User: How can a nanobody grip a site that mixes exposed aromatic rings with loops rich in glycine and charged residues? The target is a short-chain dehydrogenase from Vibrionaceae.

Target: MKILIIGASKGLGFYLSHHFQDAEVYTISRIKIDSEGINAYQVDVSPDKNPDYSFLHGVKFDLIVYLASLWGESAQLKTSELVNFLNVGPIGYLNVINELIDMGSVNEKCKIVSIGSTAEISESRQYPAFKISKKLLNEISKNLQSIHKNLNFTHFTMGGIGEGRIENSSVAQIINNIISLDENTVVSHITLKSNDDV

Starting nanobody: QVKLQESGGGLVQPGESLTLSCAVSVRNLDEYLLGWYRQAPGKQREMVASILLGTYRKYLDSVKGRFTVSRDNTKNTVKLQMNSLKPEDTAIYYCNAIFFGLDSDEHYWGQGTQVTVSS

In silico complex, binder last:
């Protein structure tokens, strides 16, 4: 099984990159990870950086996980702020997925996972750019599924990860369950919360 | 509350070995990038070794082949086996744990244990 993790240099992405021990793991991040047995590449996914994905030519993925995202306060919702969030998050996602499909780098029924936030569904006065970017990411996932009926898109709407909150292993377990489903069953959306989020 | 407690430091001769141990008070050790850092007098703190799950290990180049990081999930401990110790290994050694979050990571440090290799 061949797996692509985008946004892998830290956080959940770094954890997931090392979770799949029996898979051929490929990673994309701004800071290249130095891990034995991982095919790591340094790429900034923002479209204004003109990312080149040709190094993935000839590779066909069974799972793609997109975790690249900015984080930060944006209470004034400045235009350049929002543009930066959109470029790294939803537009970067759309761009890389389109490139991989165009190159034939996705297998039939490839599982494509996007990682959103409970900010999509809750009040946030401090983080509107983050909220908007994650809502658009979800909407792009839905539209890509409608366009590519031969692929399986899943959007996670997730609460905070941390000690006493959502664990990285719980996210990994859900992704493992998605991978093991029959090819005719699509999980379109998952809302995942900790006890502190409910 | 996450707490880290180092033990096993001391004074040794060049060429000898020490084992550092760190007790990590967490629910699930697998959630953490665990590591050992050191700081010699007048120098910056540097990563010595780190471990995540069963698949990731990284070492400072100058200790590669001499030091081995390991963990025991049943005892919630992280160990650093230090062989062929040299005077330049003299430092305070710190246990570190990083919980990878979605938007930010949580960093936890022990108080440190002194390792002195006499010349």
């Amino acid at each position: 099984m061949k797996i692509l993790i985008i946004g892998a240099s830290k956080g959940l992405g770094f954890y997931l990159s090392h979770h799949f021990q029996d898979a051929e793991v490929y990673t994309i991040s701004r800071i290249k990870i130095d891990s034995e047995g991982i095919n790591a590449y340094q790429v900034d996914v923002s479209p204004d950086k003109n990312p080149d994905y040709s190094f993935l030519h000839g590779v066909k993925f069974d799972l793609i996980v997109y975790l690249a995202s900015l984080w930060g306060e944006s209470a004034q919702l400045k235009t350049s702020e929002l543009v930066n969030f959109l470029n790294v998050g939803p537009i970067g996602y759309l761009n890389v997925i389109n490139e991989l499909i165009d190159m034939g780098s996705v297998n039939e029924k490839c599982k494509i996972v996007s990682i959103g936030s409970t900010a999509e569904i809750s009040e946030s006065r401090q983080y509107p750019a983050f909220k908007i970017s994650k809502k658009l990411l979800n909407e792009i996932s839905k539209n890509l599924q409608s366009i590519h009926k031969n692929l399986n898109f899943t959007h996670f709407t997730m609460g905070g990860i941390g000690e006493g909150r959502i664990e990285n292993s719980s996210v990994a377990q859900i992704i493992n369950n998605i991978i093991s489903l029959d090819e005719n069953t699509v999980v379109s959306h998952i809302t995942l919360k900790s006890n502190d989020d409910v | 509350q996450v707490k880290l407690q180092e033990s096993g430091g001391g004074l040794v001769q060049p060429g000898e070995s020490l084992t550092l141990s760190c007790a990590v008070s967490v629910r699930n050790l697998d959630e953490y990038l665990l590591g050992w850092y050191r700081q010699a007098p007048g120098k910056q703190r540097e990563m010595v070794a780190s471990i995540l799950l069963g698949t990731y290990r990284k070492y400072l180049d100058s200790v590669k082949g001499r030091f081995t990081v390991s963990r025991d999930n049943t005892k919630n401990t992280v160990k650093l086996q230090m062989n062929s110790l040299k005077p330049e290994d003299t430092a305070i050694y710190y246990c570190n744990a990083i919980f990878f979050g979605l938007d930010s990571d949580e960093h936890y440090w022990g108080q440190g244990t002194q390792v002195t290799v006499s010349s």

Reply: Rings generally invite nonpolar packing, while such loops offer hydrogen bonds and charge pairing. Every structure and binding effect here is computed rather than measured. Numbering is sequential along each chain, not by an antibody scheme.

User: Would L52R/D105E make the complex more or less stable?

Reply: Much less stable, by prediction, with no reliable pose. Binder Leu52 in CDR2 lies against target Phe14, Tyr15 and His18, a ring cluster that may resist a buried charge. Binder Asp105 in CDR3 only grazes the target, but its mutation could also contribute.

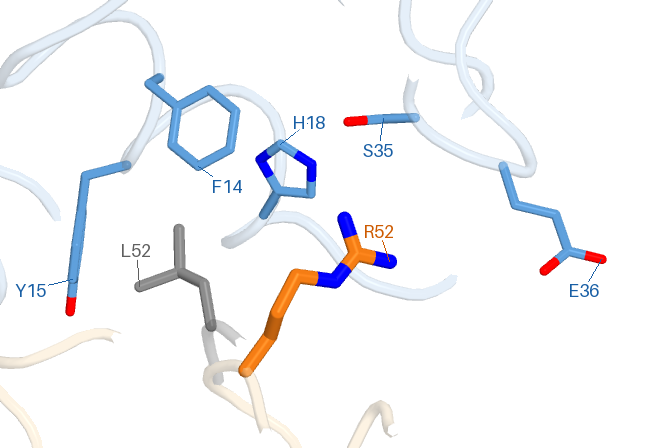
L52R near target Phe14, Tyr15 and His18, with the old side chain gray, the new one orange and target residues blue. Only one of the repeated predictions is pictured each time, with dashes for its possible hydrogen bonds; the description keeps to bonds found in a majority of the models.

User: Does binding rise with V26N/R27Y in CDR1?

Reply: No, it is predicted to fall. Binder position 26 skims target Glu163 either way. Binder Arg27 forms a salt bridge with target Glu167 that tyrosine cannot, and new hydrogen bonds to Glu163 apparently fail to compensate.

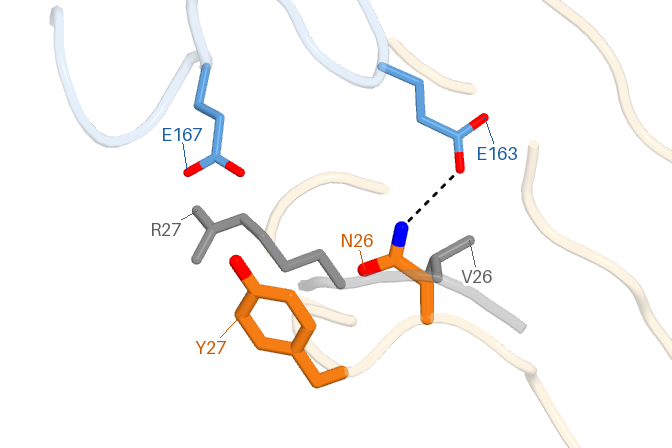
R27Y and V26N beside target Glu163 and Glu167.

User: How does F100Y/D103I in CDR3 compare with the working design?

Reply: Its predicted affinity is a close match. Binder Tyr100 keeps phenylalanine's packing on target Gly11 and Phe14 and its backbone hydrogen bond to Asn168. Binder Ile103 adds target Phe130 to the existing Trp71 contact, without net benefit. The starting design stays.

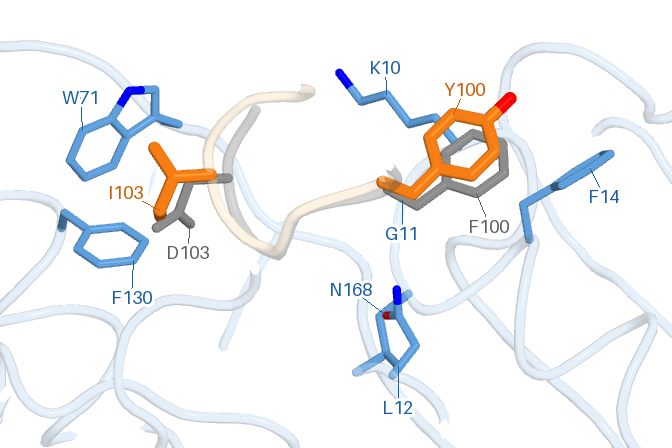
F100Y and D103I among target Gly11, Phe14, Trp71, Phe130 and Asn168.

User: What would R27F/Y56W do to the complex?

Reply: The model makes it far less stable. Binder Phe27 trades the salt bridge for contacts with target Glu163 and Gly164. In CDR2, Trp56 retains target His18 and Ser35 but loses Phe14, so the larger ring may fit poorly.

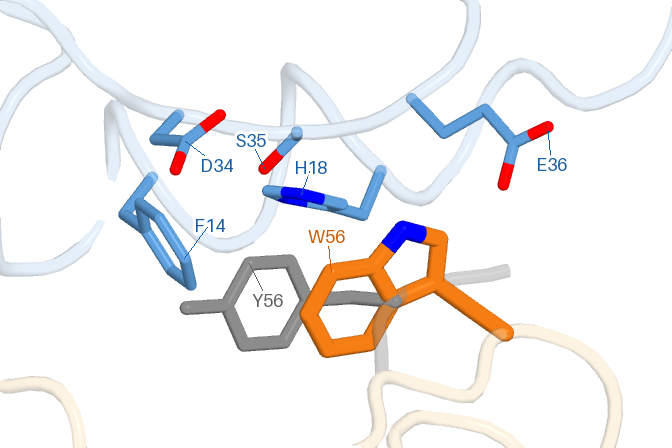
Y56W near target Phe14, His18 and Ser35.

User: Does E31L/D103I raise binding?

Reply: No, predicted binding drops sharply, and the pose is uncertain. Binder Glu31 in CDR1 hydrogen-bonds to target Asn168 and Ser169, which leucine's side chain cannot do. Since D103I was tolerated earlier, E31L is the likelier cause.

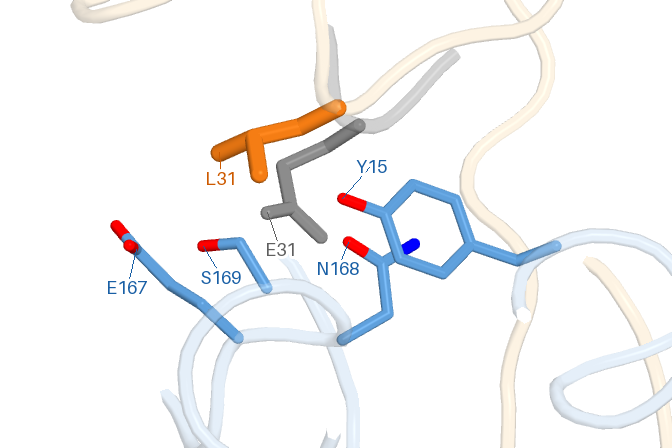
E31L beside target Glu167, Asn168 and Ser169.

User: How does L52F/G101L compare in affinity?

Reply: It is predicted to outperform the working design, and replaces it. Binder Phe52 meets the same target rings as leucine, and Leu101 in CDR3 keeps glycine's backbone hydrogen bond with target Leu12. Binder Phe100 gains target Tyr15 and binder Lys58 bonds to target Asp34's backbone, while some other contacts lapse. Better filling of the aromatic surface is plausible, but neither mutation is isolated.

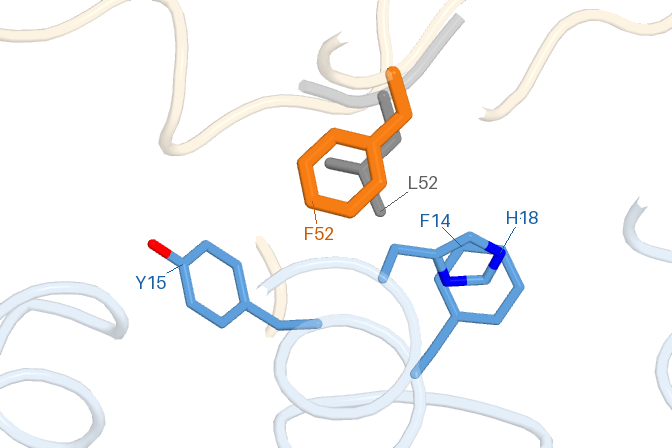
L52F against target Phe14, Tyr15 and His18.

User: Would adding E31Q/F52M stabilize the complex?

Reply: It is expected to be much less stable. Binder Gln31 removes a like-charge pairing with target Glu167 but makes fewer hydrogen bonds to Asn168 and Ser169. Binder Met52 loses target Tyr15. Either loss could matter.

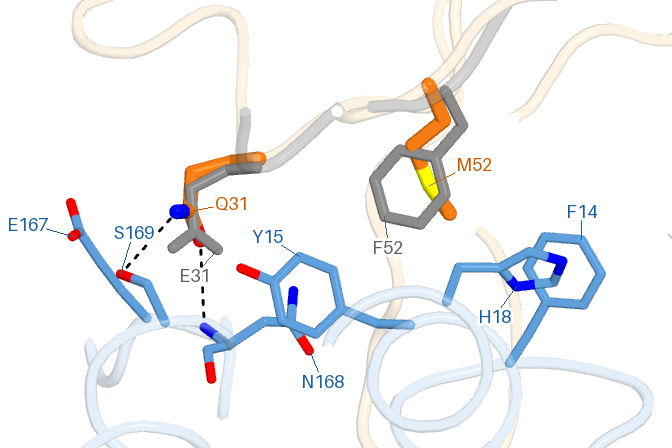
E31Q and F52M with target Phe14, Tyr15, His18, Glu167, Asn168 and Ser169.

User: Does binding go up after R27G/L53R?

Reply: No, it falls steeply in the prediction. Binder Gly27 gives up the salt bridge and holds no lasting contact. In CDR2, Arg53 exchanges leucine's packing on target His18 for a hydrogen bond to His19. Binder Glu31 also loosens from target Asn168.

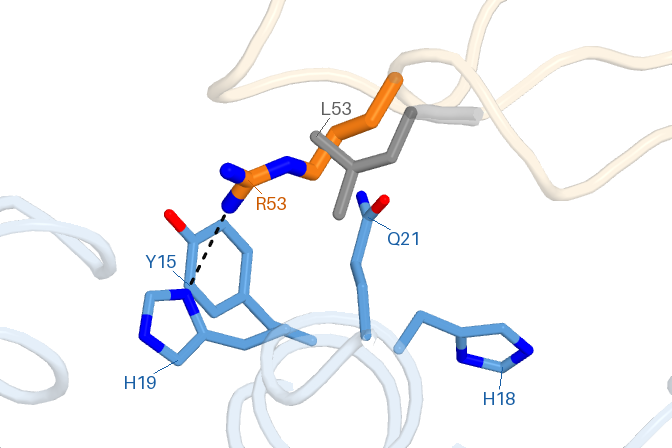
L53R near target Tyr15, His18, His19 and Gln21.

User: Where does Y56A/F100Y stand against the working design?

Reply: Far short in predicted affinity. Binder Ala56 no longer reaches target Phe14, His18 or Ser35. Binder Tyr100 preserves its contacts and was tolerated before, which points to the missing ring at 56.

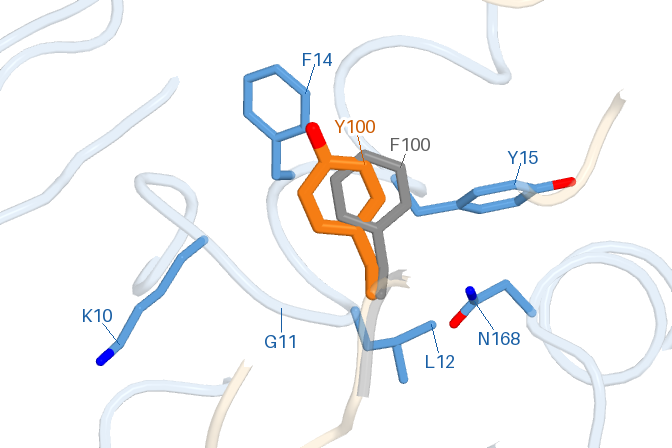
F100Y near target Gly11, Phe14, Tyr15 and Asn168.

User: Is the complex more or less stable with K58L/F100E?

Reply: Far less stable, as modelled, with no dependable pose. Leucine at 58 in CDR2 cannot keep lysine's salt bridge with target Asp34. Binder Glu100 puts a charge where a ring covered target Gly11, Phe14 and Tyr15. Both could be costly.

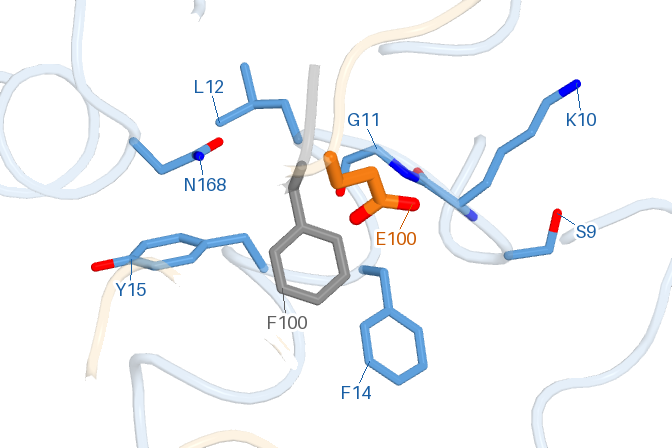
F100E, overlaid on the earlier design's pose, near target Gly11, Phe14, Tyr15 and Asn168.

User: Does Y56H/D103Y increase binding?

Reply: Yes, it is predicted to rise, and this becomes the working design. Binder Asp103 only brushed the target, whereas Tyr103 packs on target Ser69 and Phe130 and hydrogen-bonds to Lys134. Binder His56 keeps only target His18. A ring with a polar tip seems to suit 103, though the gain belongs to the pair.

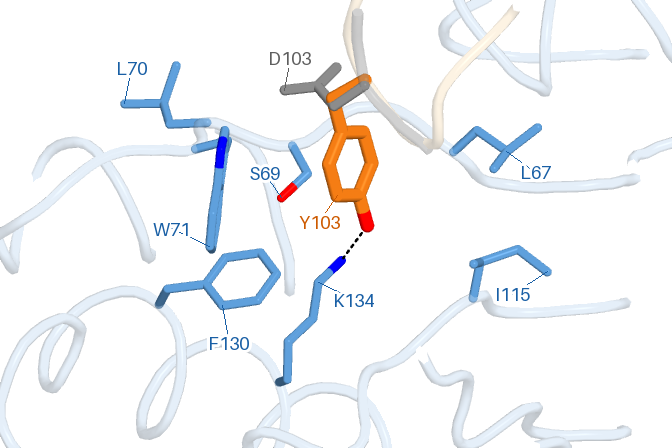
D103Y among target Ser69, Trp71, Phe130 and Lys134.

User: How does the F52L/S104G variant compare?

Reply: It roughly matches in predicted affinity, so the working design stays. Binder Leu52 loses target Tyr15, but neighboring Leu53 picks it up, perhaps compensating. Position 104 in CDR3 only grazes target Lys10 and Gly11 with either residue.

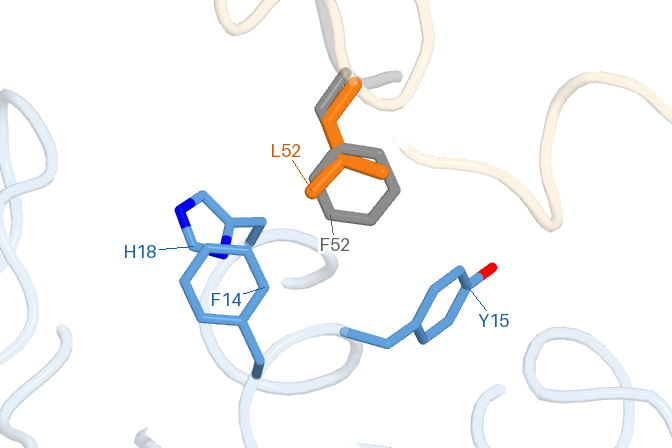
F52L beside target Phe14, Tyr15 and His18.

User: How would D30F/T55V affect stability?

Reply: The complex is predicted to be more stable, and both mutations carry forward. Val55 in CDR2 packs on target Gln21, which threonine only skimmed. Phe30 in CDR1, like aspartate, hardly reaches target Tyr15, so direct contact explains little there. Binder Val26 and Arg27 gain packing on the target's Glu163 loop, possibly through a shift in CDR1.

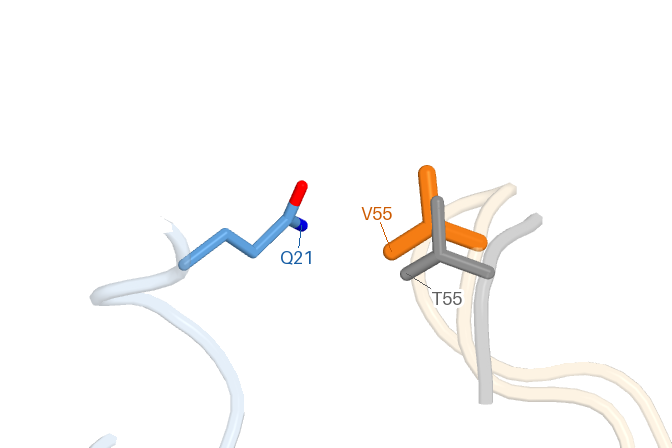
T55V next to target Gln21.

User: Does binding rise after V26L/D105E?

Reply: No, the model has it falling. Binder Leu26 loses valine's packing on target Glu163. Binder Glu105 loses aspartate's packing on target Lys10 and its hydrogen bond to the Gly11 backbone. Each adds one carbon, perhaps too much for the fit.

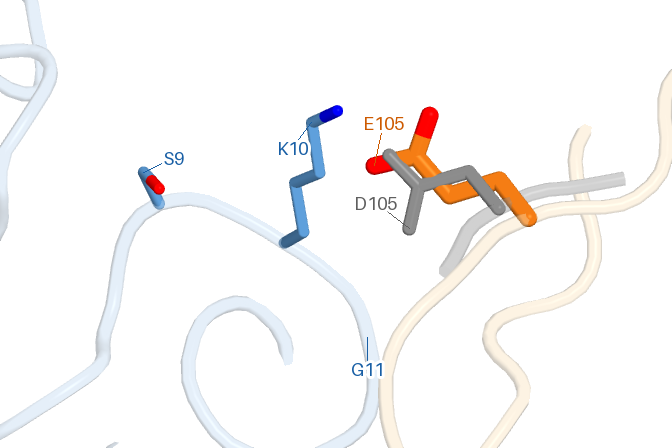
D105E near target Ser9, Lys10 and Gly11.

User: How does Y32D/Y103K compare with the working design?

Reply: Its predicted affinity falls far short, with no trustworthy pose. In CDR1, Asp32 puts a negative charge where tyrosine hydrogen-bonded to target Glu163. Binder Lys103 puts a positive one near target Lys134 and removes the ring resting on Trp71 and Phe130. Repulsion is plausible at both.

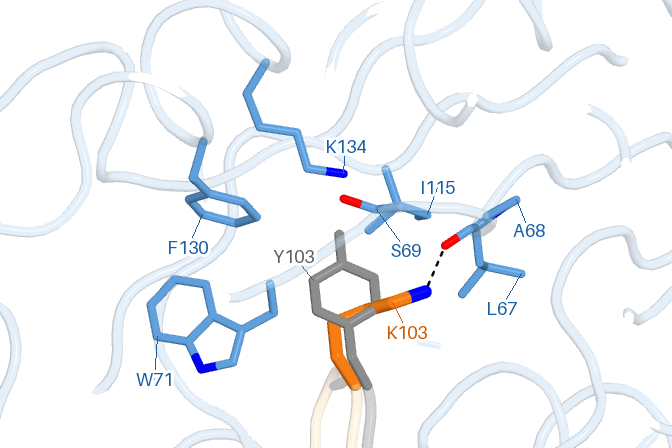
Y103K among target Ser69, Trp71, Phe130 and Lys134.

User: Which design is best overall?

Reply: The one carrying D30F/L52F/T55V/Y56H/G101L/D103Y. It is predicted to bind far better than the start, with a confidently modelled interface.

Final nanobody: QVKLQESGGGLVQPGESLTLSCAVSVRNLFEYLLGWYRQAPGKQREMVASIFLGVHRKYLDSVKGRFTVSRDNTKNTVKLQMNSLKPEDTAIYYCNAIFFLLYSDEHYWGQGTQVTVSS

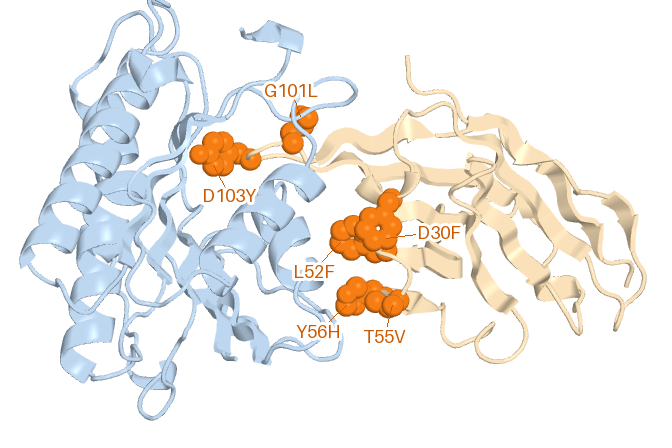
The final complex, with the target pale blue, the binder pale orange and side chains that differ from the start as orange spheres.

User: What does this target want from a binder?

Reply: The predictions favor nonpolar cover for target Phe14, Tyr15 and His18: phenylalanine or leucine at binder 52, leucine at 53, a single ring at 56 and an aromatic at 100. Binder Val55 rests on target Gln21, Leu101 bonds through its backbone to target Leu12, and Tyr103 spans target Trp71, Phe130 and Lys134.

Around that core they favor polar partners: binder Glu31 for target Asn168 and Ser169, Tyr32 for Glu163, Lys58 for Asp34 and Asp105 for Gly11. Binder Arg27 also looks worth keeping, although it finally lies against target Glu163 and Gly164 instead of pairing with Glu167.

They disfavor charges on the aromatic surface, like charges facing target Glu163 or Lys134, alanine or tryptophan at binder 56, and longer side chains at binder 26 and 105. Because the mutations came in pairs, each preference is an inference.